Reading the interface of a minibinder and a DjlA domain protein

The surface this binder covers is mostly helical, with exposed aromatic and aliphatic side chains, several acidic ones, and a loop bearing a phenylalanine. It belongs to the co-chaperone DjlA N-terminal domain-containing protein of Psychroflexus gondwanensis.

Target sequence: MEKIHKTELYFYQKLGELFYAISASDQLVKEEEYKALVQIVEKEWKSESDYDNEFNTNAANQISIVFNWFDYERMDSEECYKNFVNFYLEHKTLFTEKKKSLILKTAQTITDALGGTNKSELIMITKLRLLFEKE

The starting 92-residue minibinder: MKTLDEIIKEIKEYREKHRGKKDTKELRKKRKEFLEKIAEEIEEIMKENGIDLKLFKDFKDLLKQIPNPGLLFFAYIDFVERLKKKIEELKQ

This is the structural model for those sequences.
Amino acid sequence: MEKIHKTELYFYQKLGELFYAISASDQLVKEEEYKALVQIVEKEWKSESDYDNEFNTNAANQISIVFNWFDYERMDSEECYKNFVNFYLEHKTLFTEKKKSLILKTAQTITDALGGTNKSELIMITKLRLLFEKE
Amino acid sequence: MKTLDEIIKEIKEYREKHRGKKDTKELRKKRKEFLEKIAEEIEEIMKENGIDLKLFKDFKDLLKQIPNPGLLFFAYIDFVERLKKKIEELKQ
Repeated sequence: MEKIHKTELYFYQKLGELFYAISASDQLVKEEEYKALVQIVEKEWKSESDYDNEFNTNAANQISIVFNWFDYERMDSEECYKNFVNFYLEHKTLFTEKKKSLILKTAQTITDALGGTNKSELIMITKLRLLFEKE
Repeated sequence: MKTLDEIIKEIKEYREKHRGKKDTKELRKKRKEFLEKIAEEIEEIMKENGIDLKLFKDFKDLLKQIPNPGLLFFAYIDFVERLKKKIEELKQ
């Protein structure tokens, strides 16, 4: 339960940081973006994780928890994205093609909440797609 | 007895009151005492609504692996929000 859960928790925490960075790219996070994140975590990220415990023993819940925490702290979007890129480059083996695809789907879903993706969010999603396409 | 919304508010107020302060031994002790109080309030509400306390025990065991104290507060908020949803579903 120790190191394996710790690595899995850290991976999902970095995803929360990434999605916050995208959602907060040029303005404060909208409630609809947070709600969309919670929904896609419940529907898609928990099914990719280990045993699901409704009340928060599923490591995928760390995605929305960190997102909410960083939104509360008003963390800097650009620094959060840079932290994700560094984590990705150091831990590429954690990012299977299926996970990369789901990450991009999640980013698009949360930014499409309430009237569609703005220019700053689109730029960040494009940066992310290019990052994943590089070797 | 406090409501779940009041518990969430207390957690957020505690976090805001201590934002930016140096994490001294005294502050760590106060945070532990605060979270223990919150845990007792959560357990009482779970018992009152017939919800299995094992779910909360599993959550607390997971928290022992989280070294970041700021994240602990938001993990508790997330748990309380899920508990609130579960109780609302039981009443419908």

Every structure and binding outcome here comes from computation, not experiment. At the start, binder helix 4 lies along target Ile65, Trp69 and Tyr72, helix 1 reaches target Tyr72 and Glu73, and helices 3 and 4 meet at target Phe55. Each design mutates the baseline, meaning the best design so far.

1. Binder Asn68 goes to Lys in a loop, and Phe74 to Leu in helix 4. Probably, the pair leaves the modelled binder holding the target far less tightly. In the baseline, Asn68 rests on target Trp69, and Phe74 on target Asn68, Trp69 and Tyr72. The mutant cannot be placed reliably, and this design alone cannot separate the two effects.

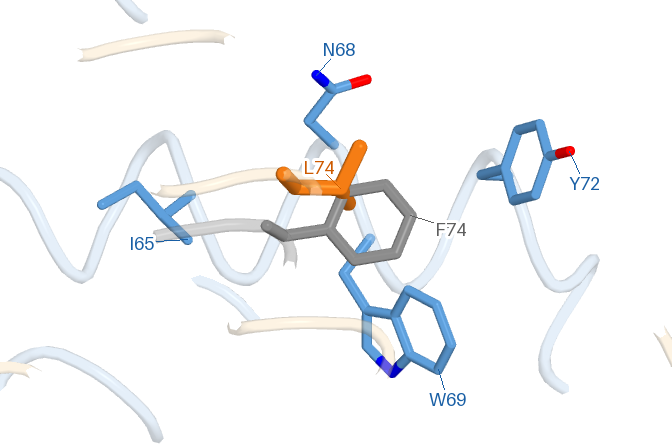
Phe74 to Leu, with the old side chain gray, the new one orange, and target Ile65, Asn68, Trp69 and Tyr72 blue. Each close-up shows one of several predicted models, with close polar atoms joined by dashes; some don't hold up in repeat predictions, and the text doesn't count them.

2. Binder Phe74 goes to Leu alone. According to the prediction, this makes the binder far worse at holding the target. Again no dependable arrangement emerges. Leucine is hydrophobic but lacks the flat ring, which presumably suits target Trp69 and Tyr72.

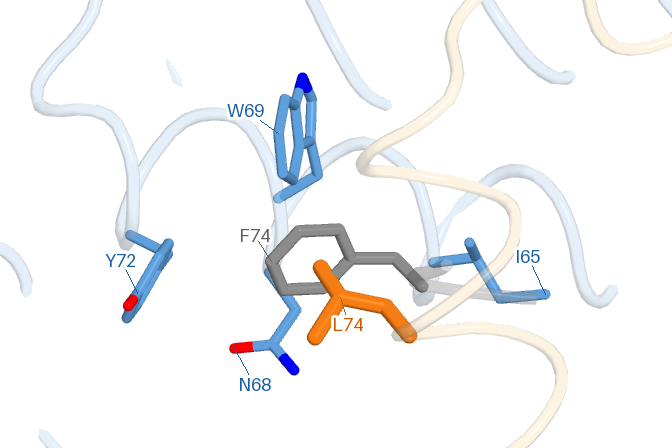
Phe74 to Leu beside target Asn68, Trp69 and Tyr72.

3. As a result of binder Leu55 to Ile, in helix 3, predicted affinity roughly holds. Both isomers lie against target Phe55, suggesting some freedom of shape here. Binder Arg19 gains a hydrogen bond to target Tyr72, but the baseline stays.

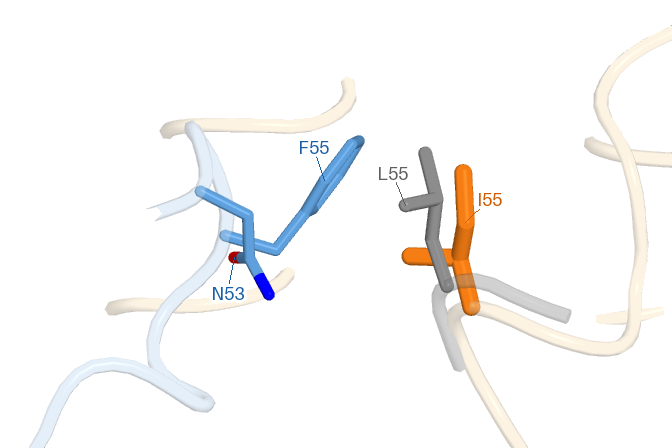
Leu55 to Ile beside target Asn53 and Phe55.

4. The binder takes Lys12 to Asp, Leu62 to Gln, Phe79 to Tyr and Arg82 to Ser. It would seem that these leave predicted affinity far lower. Baseline Arg82 forms a salt bridge with target Glu42 and a hydrogen bond with Asn61, while binder Leu62 covers target Leu9 and Thr57. Losing either residue could matter, but the mutant's placement is too uncertain to tell.

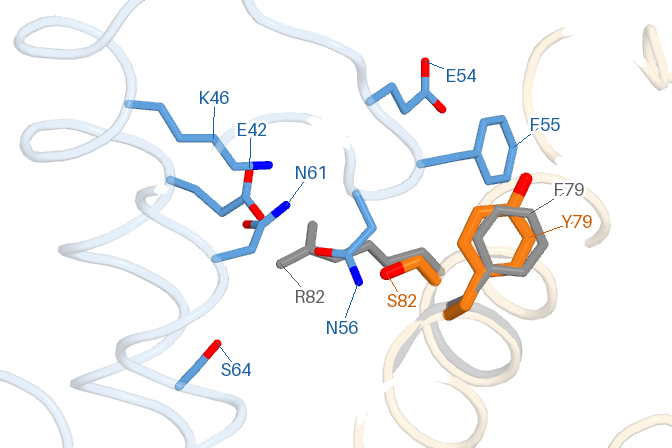
Arg82 to Ser and Phe79 to Tyr, laid onto the baseline pose, near target Glu42, Phe55 and Asn61.

5. Binder Glu16 goes to Arg, Gln65 to Arg, Ile66 to Ser and Phe79 to Arg. The set probably leaves binding much looser, as modelled, and no trustworthy complex emerges. Baseline Glu16 hydrogen-bonds to target Tyr72, and Phe79 lies against target Phe55. Arginine may suit neither site, though no mutation is isolated.

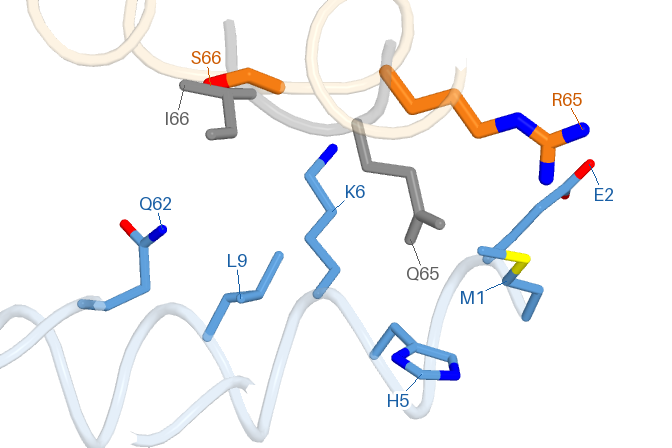
Gln65 to Arg and Ile66 to Ser, laid onto the baseline pose, near target His5, Lys6, Leu9 and Gln62.

6. Binder Phe74 to Asn, according to the prediction, makes the binder worse at holding the target. The new contacts cannot be assigned, but a small amide plausibly fails to replace the ring against target Trp69 and Tyr72. The drop is milder than with leucine, so hydrophobicity alone does not explain this position.

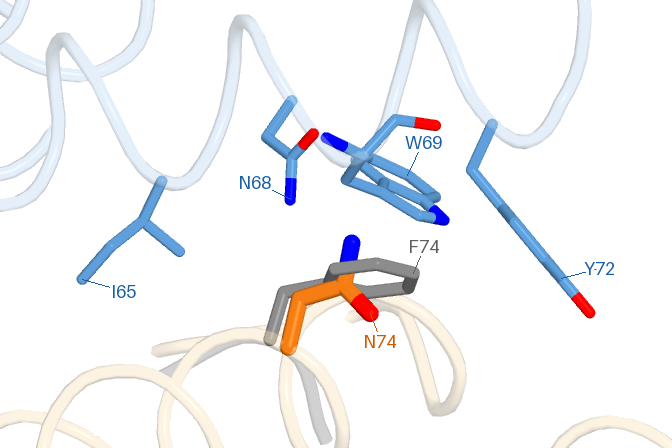
Phe74 to Asn beside target Asn68, Trp69 and Tyr72.

7. As a result of binder Phe79 to Tyr, in helix 4, computed affinity stays about level. Either ring meets target Phe55, so the added hydroxyl appears tolerated without helping. The starting design remains the baseline.

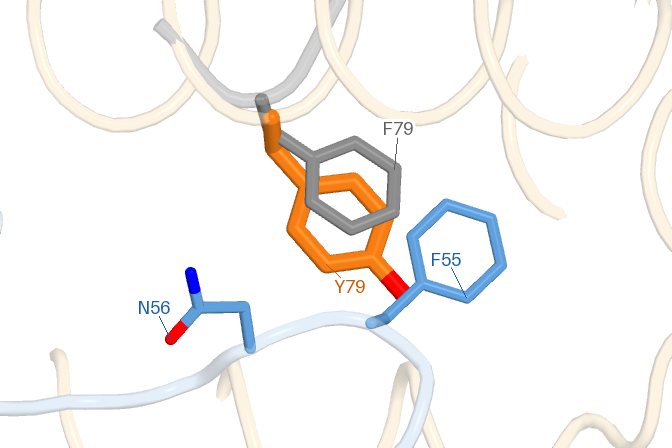
Phe79 to Tyr beside target Phe55 and Asn56.

8. It would seem that binder Ala75 to Asn, in helix 4, leaves predicted affinity far higher. Alanine only grazes target Ile65, whereas asparagine sits against it and hydrogen-bonds to target Gln62. The larger side chain likely fills spare room while supplying a polar partner. This becomes the baseline.

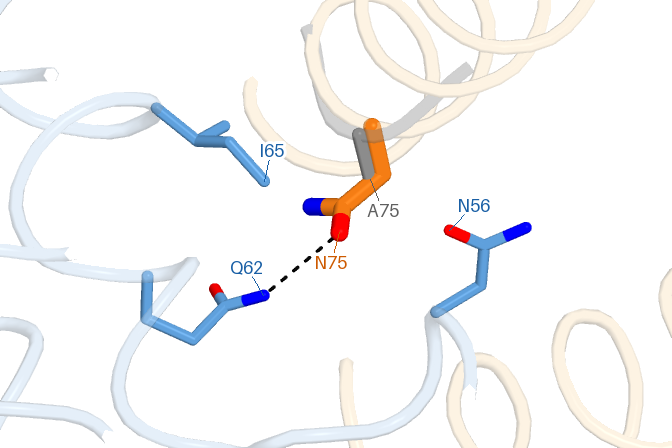
Ala75 to Asn beside target Gln62 and Ile65.

9. Binder Leu62 goes to Thr and Leu71 to Arg. Probably, the pair leaves the modelled binder attached far less tightly. Thr62 gives up target Leu9 and scarcely reaches Thr57. Arg71 keeps target Gln13 and Trp69, even hydrogen-bonding to Gln13, but loses Val66. The new bond apparently cannot repay the lost hydrophobic contact.

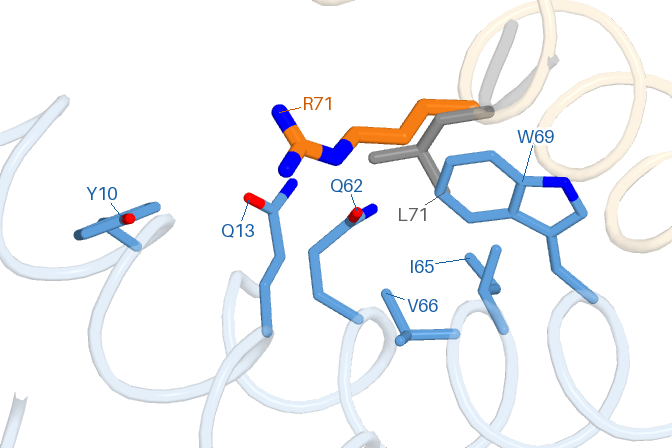
Leu71 to Arg beside target Gln13, Val66 and Trp69.

10. Binder Asp58 goes to Asn in helix 3, and Glu89 to Lys in helix 4. The prediction has the binder holding the target better. Position 58 still only brushes target Thr57, and position 89 has no lasting contact before or after, though binder Arg19 gains packing against target Glu73. Direct contacts explain little; shedding negative charge may suit the target's acidic residues. Both mutations carry forward.

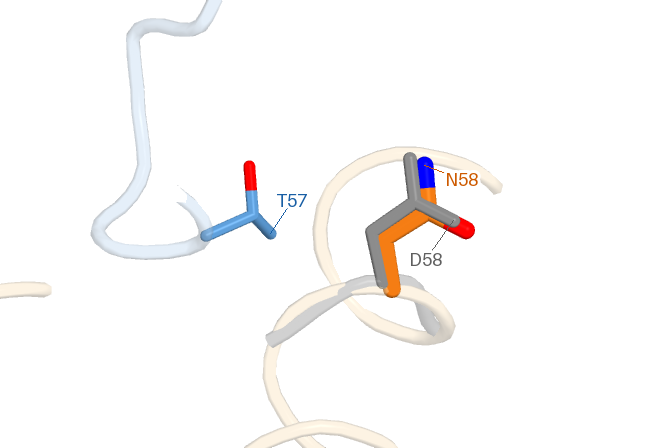
Asp58 to Asn beside target Thr57.

11. The binder takes Phe74 to Leu, Glu81 to Trp, Leu83 to Ile and Lys86 to Arg, all in helix 4. As a result, predicted affinity decreases sharply, with no reliable placement. Baseline Leu83 and Lys86 touch target Phe55, and Lys86 forms a salt bridge with target Glu54. Those contacts may suffer, but Leu74, damaging alone in design 2, could suffice.

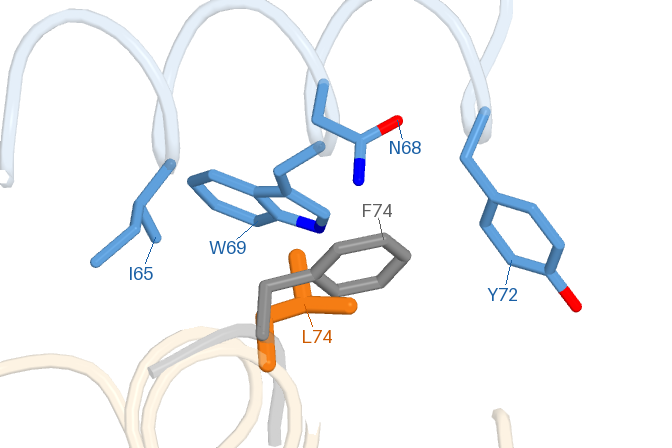
Phe74 to Leu beside target Ile65, Trp69 and Tyr72.

12. Binder Leu55 goes to Phe, Gly70 to Gln, Leu71 to Lys and Glu81 to Ser. These would seem to leave computed affinity much lower. Position 55 keeps target Phe55, Gln70 gains packing against target Trp69, and position 81 stays clear. Lys71, like arginine earlier, hydrogen-bonds to target Gln13 but loses Val66. That echo suggests position 71 prefers a hydrophobic residue, although neither mutation is tested alone.

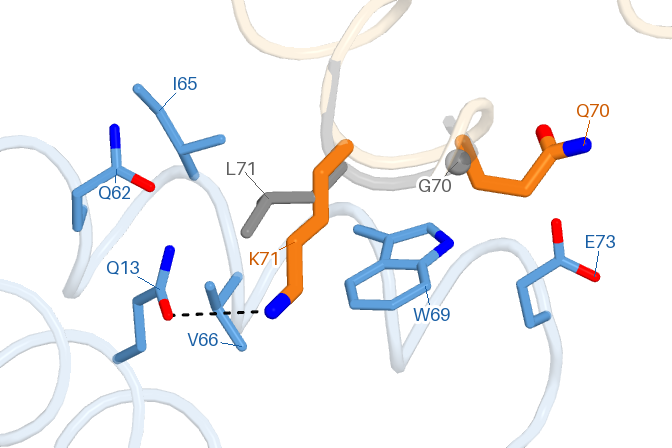
Leu71 to Lys and Gly70 to Gln beside target Gln13, Val66 and Trp69.

13. The binder takes Arg31 to Lys, Leu55 to Pro, Gly70 to Asp and Lys86 to Tyr. Together they probably leave it binding more tightly, as modelled. Asp70 leans on target Trp69, which glycine hardly reaches, Pro55 keeps target Phe55, and Lys31 lies off the interface. Tyr86 stays against target Glu54 and Phe55 without the salt bridge. Elsewhere, binder Met46 gains target Phe55, while binder Arg15 and Arg19 lose their salt bridges to target Glu73. Added packing may outweigh the lost ion pairs, and all four mutations carry forward.

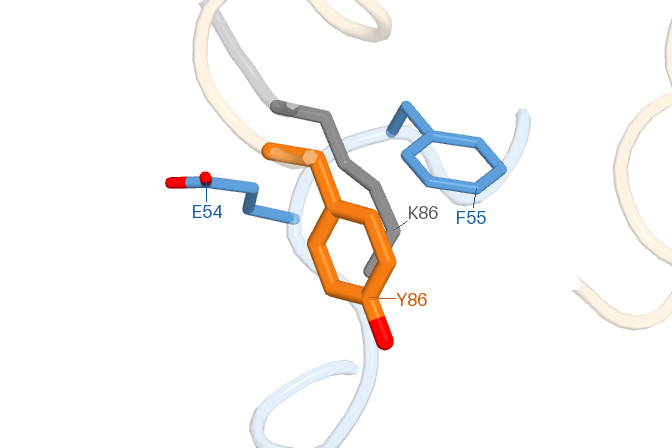
Lys86 to Tyr beside target Glu54 and Phe55.

14. Binder Phe59 goes to Leu and Asn75 to Gln. According to the prediction, the binder becomes far worse at holding the target, and its position is unresolved. Baseline Phe59 only skims target Thr57, so suspicion falls on Gln75, whose extra methylene could misplace the amide that bonds to target Gln62. The pairing leaves that unproven.

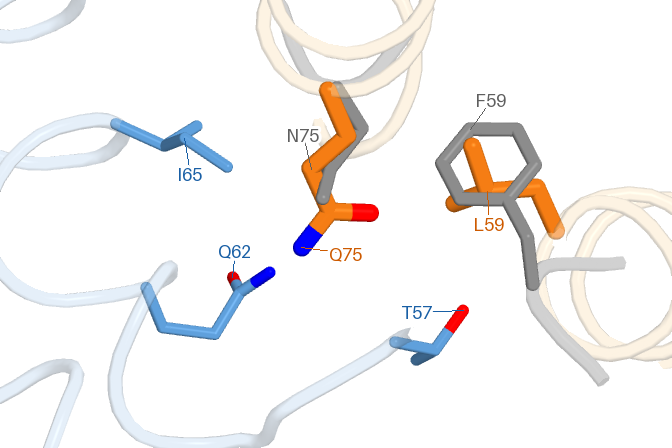
Asn75 to Gln and Phe59 to Leu, laid onto the baseline pose, near target Thr57, Gln62 and Ile65.

15. As a result of binder Glu36 to Asp, Lys60 to Leu and Leu62 to Met, predicted affinity increases. Only position 62, in helix 3, steadily touches the target, meeting Leu9 and Thr57 before and after. Flexible methionine may fit better, but unchanged partners leave the gain unexplained. All three join the baseline.

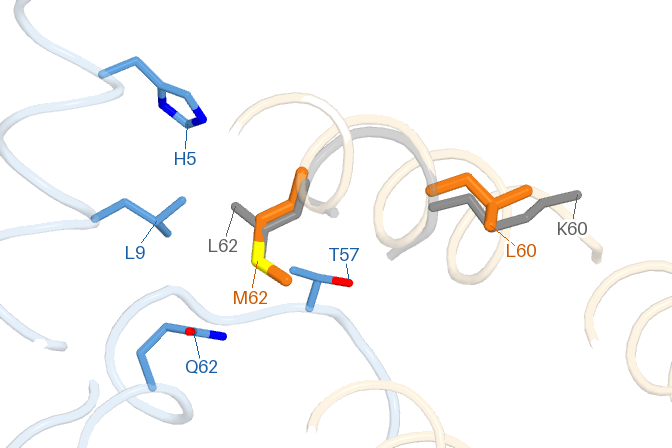
Leu62 to Met and Lys60 to Leu, with target Leu9 and Thr57.

16. It would seem that binder Ile51 to Val, in a loop, with Phe74 to Leu leaves predicted affinity far lower. Val51 retains target Phe55. Leu74 keeps target Trp69 but trades Asn68 and Tyr72 for Ile65. Binder Leu71 also loses target Val66, and binder Asn75 loses target Ile65, hinting that the ring helps seat its neighbours.

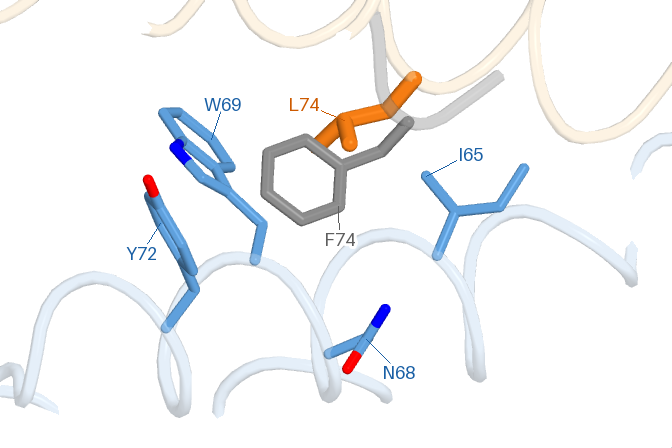
Phe74 to Leu among target Ile65, Asn68, Trp69 and Tyr72.

17. Binder Met62 goes to Gln, Ile66 to Thr, Asn68 to Asp and Phe74 to Leu. Probably, these leave the modelled binder gripping far less tightly, with no dependable arrangement. Baseline Met62 and Ile66 cover target Leu9, and binder Asn68 meets target Trp69. More polar replacements might compound the loss of the Phe74 ring.

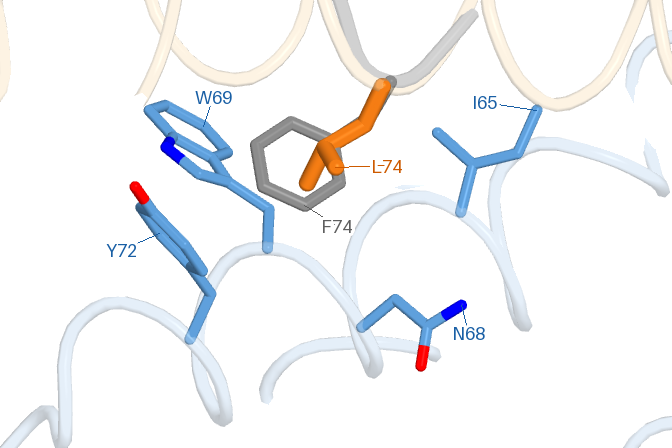
Phe74 to Leu, laid onto the baseline pose, near target Asn68, Trp69 and Tyr72.

18. Binder Phe59 to Tyr, in helix 3, is predicted to make the binder neither clearly better nor worse at holding the target. A backbone hydrogen bond to target Thr57 gives way to packing against it. Contacts appear nearby, including binder Met62 with target Tyr51, yet bring no evident benefit. The baseline keeps Phe59.

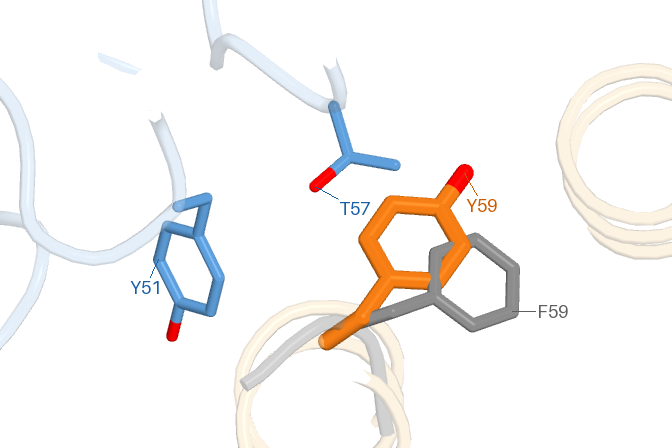
Phe59 to Tyr beside target Tyr51 and Thr57.

19. As a result of binder Asn68 to Gln and Phe74 to Leu, computed affinity decreases greatly. Gln68 preserves the contact with target Trp69. Leu74 again exchanges target Asn68 and Tyr72 for Ile65, which binder Asn75 no longer lies against. The missing ring is the likelier cause.

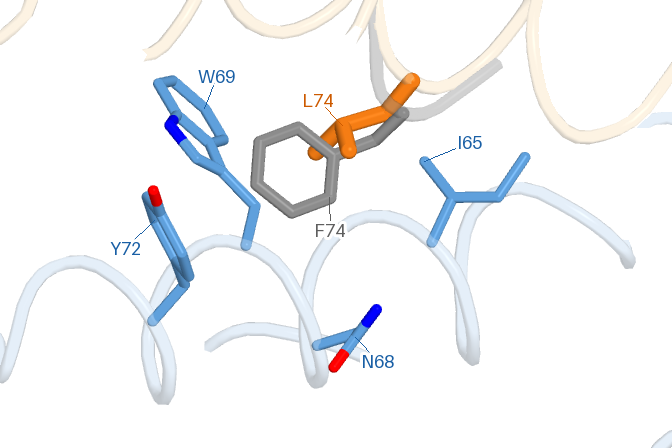
Phe74 to Leu beside target Ile65, Asn68, Trp69 and Tyr72.

The best overall is design 15, which has a confidently modelled interface and is predicted to bind far better than the start. It carries Arg31 to Lys, Glu36 to Asp, Leu55 to Pro, Asp58 to Asn, Lys60 to Leu, Leu62 to Met, Gly70 to Asp, Ala75 to Asn, Lys86 to Tyr and Glu89 to Lys.

Final sequence: MKTLDEIIKEIKEYREKHRGKKDTKELRKKKKEFLDKIAEEIEEIMKENGIDLKPFKNFLDMLKQIPNPDLLFFNYIDFVERLKKYIEKLKQ

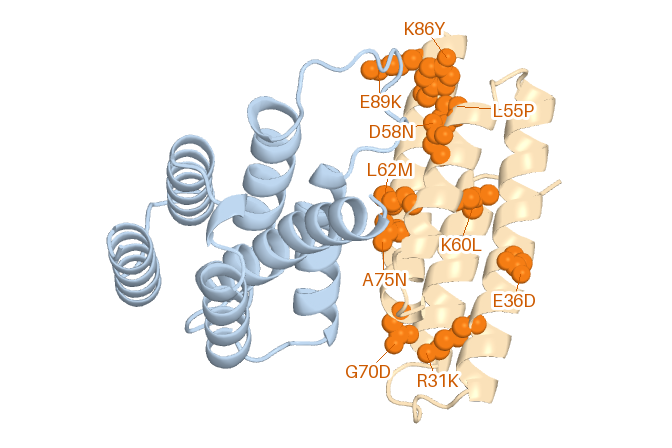
The final complex, with the target pale blue, the binder pale orange and side chains that differ from the start as orange spheres.

The predictions favor a binder anchored by helix 4, with the clearest evidence for aromatic Phe74 against target Asn68, Trp69 and Tyr72, and for the short amide of Asn75 bonding to target Gln62. Combined mutations suggest keeping hydrophobic Leu71 against target Val66 and Trp69, and Met or Leu at binder position 62 against target Leu9. Target Phe55 is best surrounded by nonpolar and aromatic side chains, with some latitude at binder positions 55 and 79. The favored design also pairs binder Arg82 with target Glu42 and binder Lys89 with target Glu54, though neither is tested alone. The predictions disfavor Leu or Asn at binder position 74 and, less certainly, Gln at 75, a positive charge at 71 or 79, and a polar residue at 62.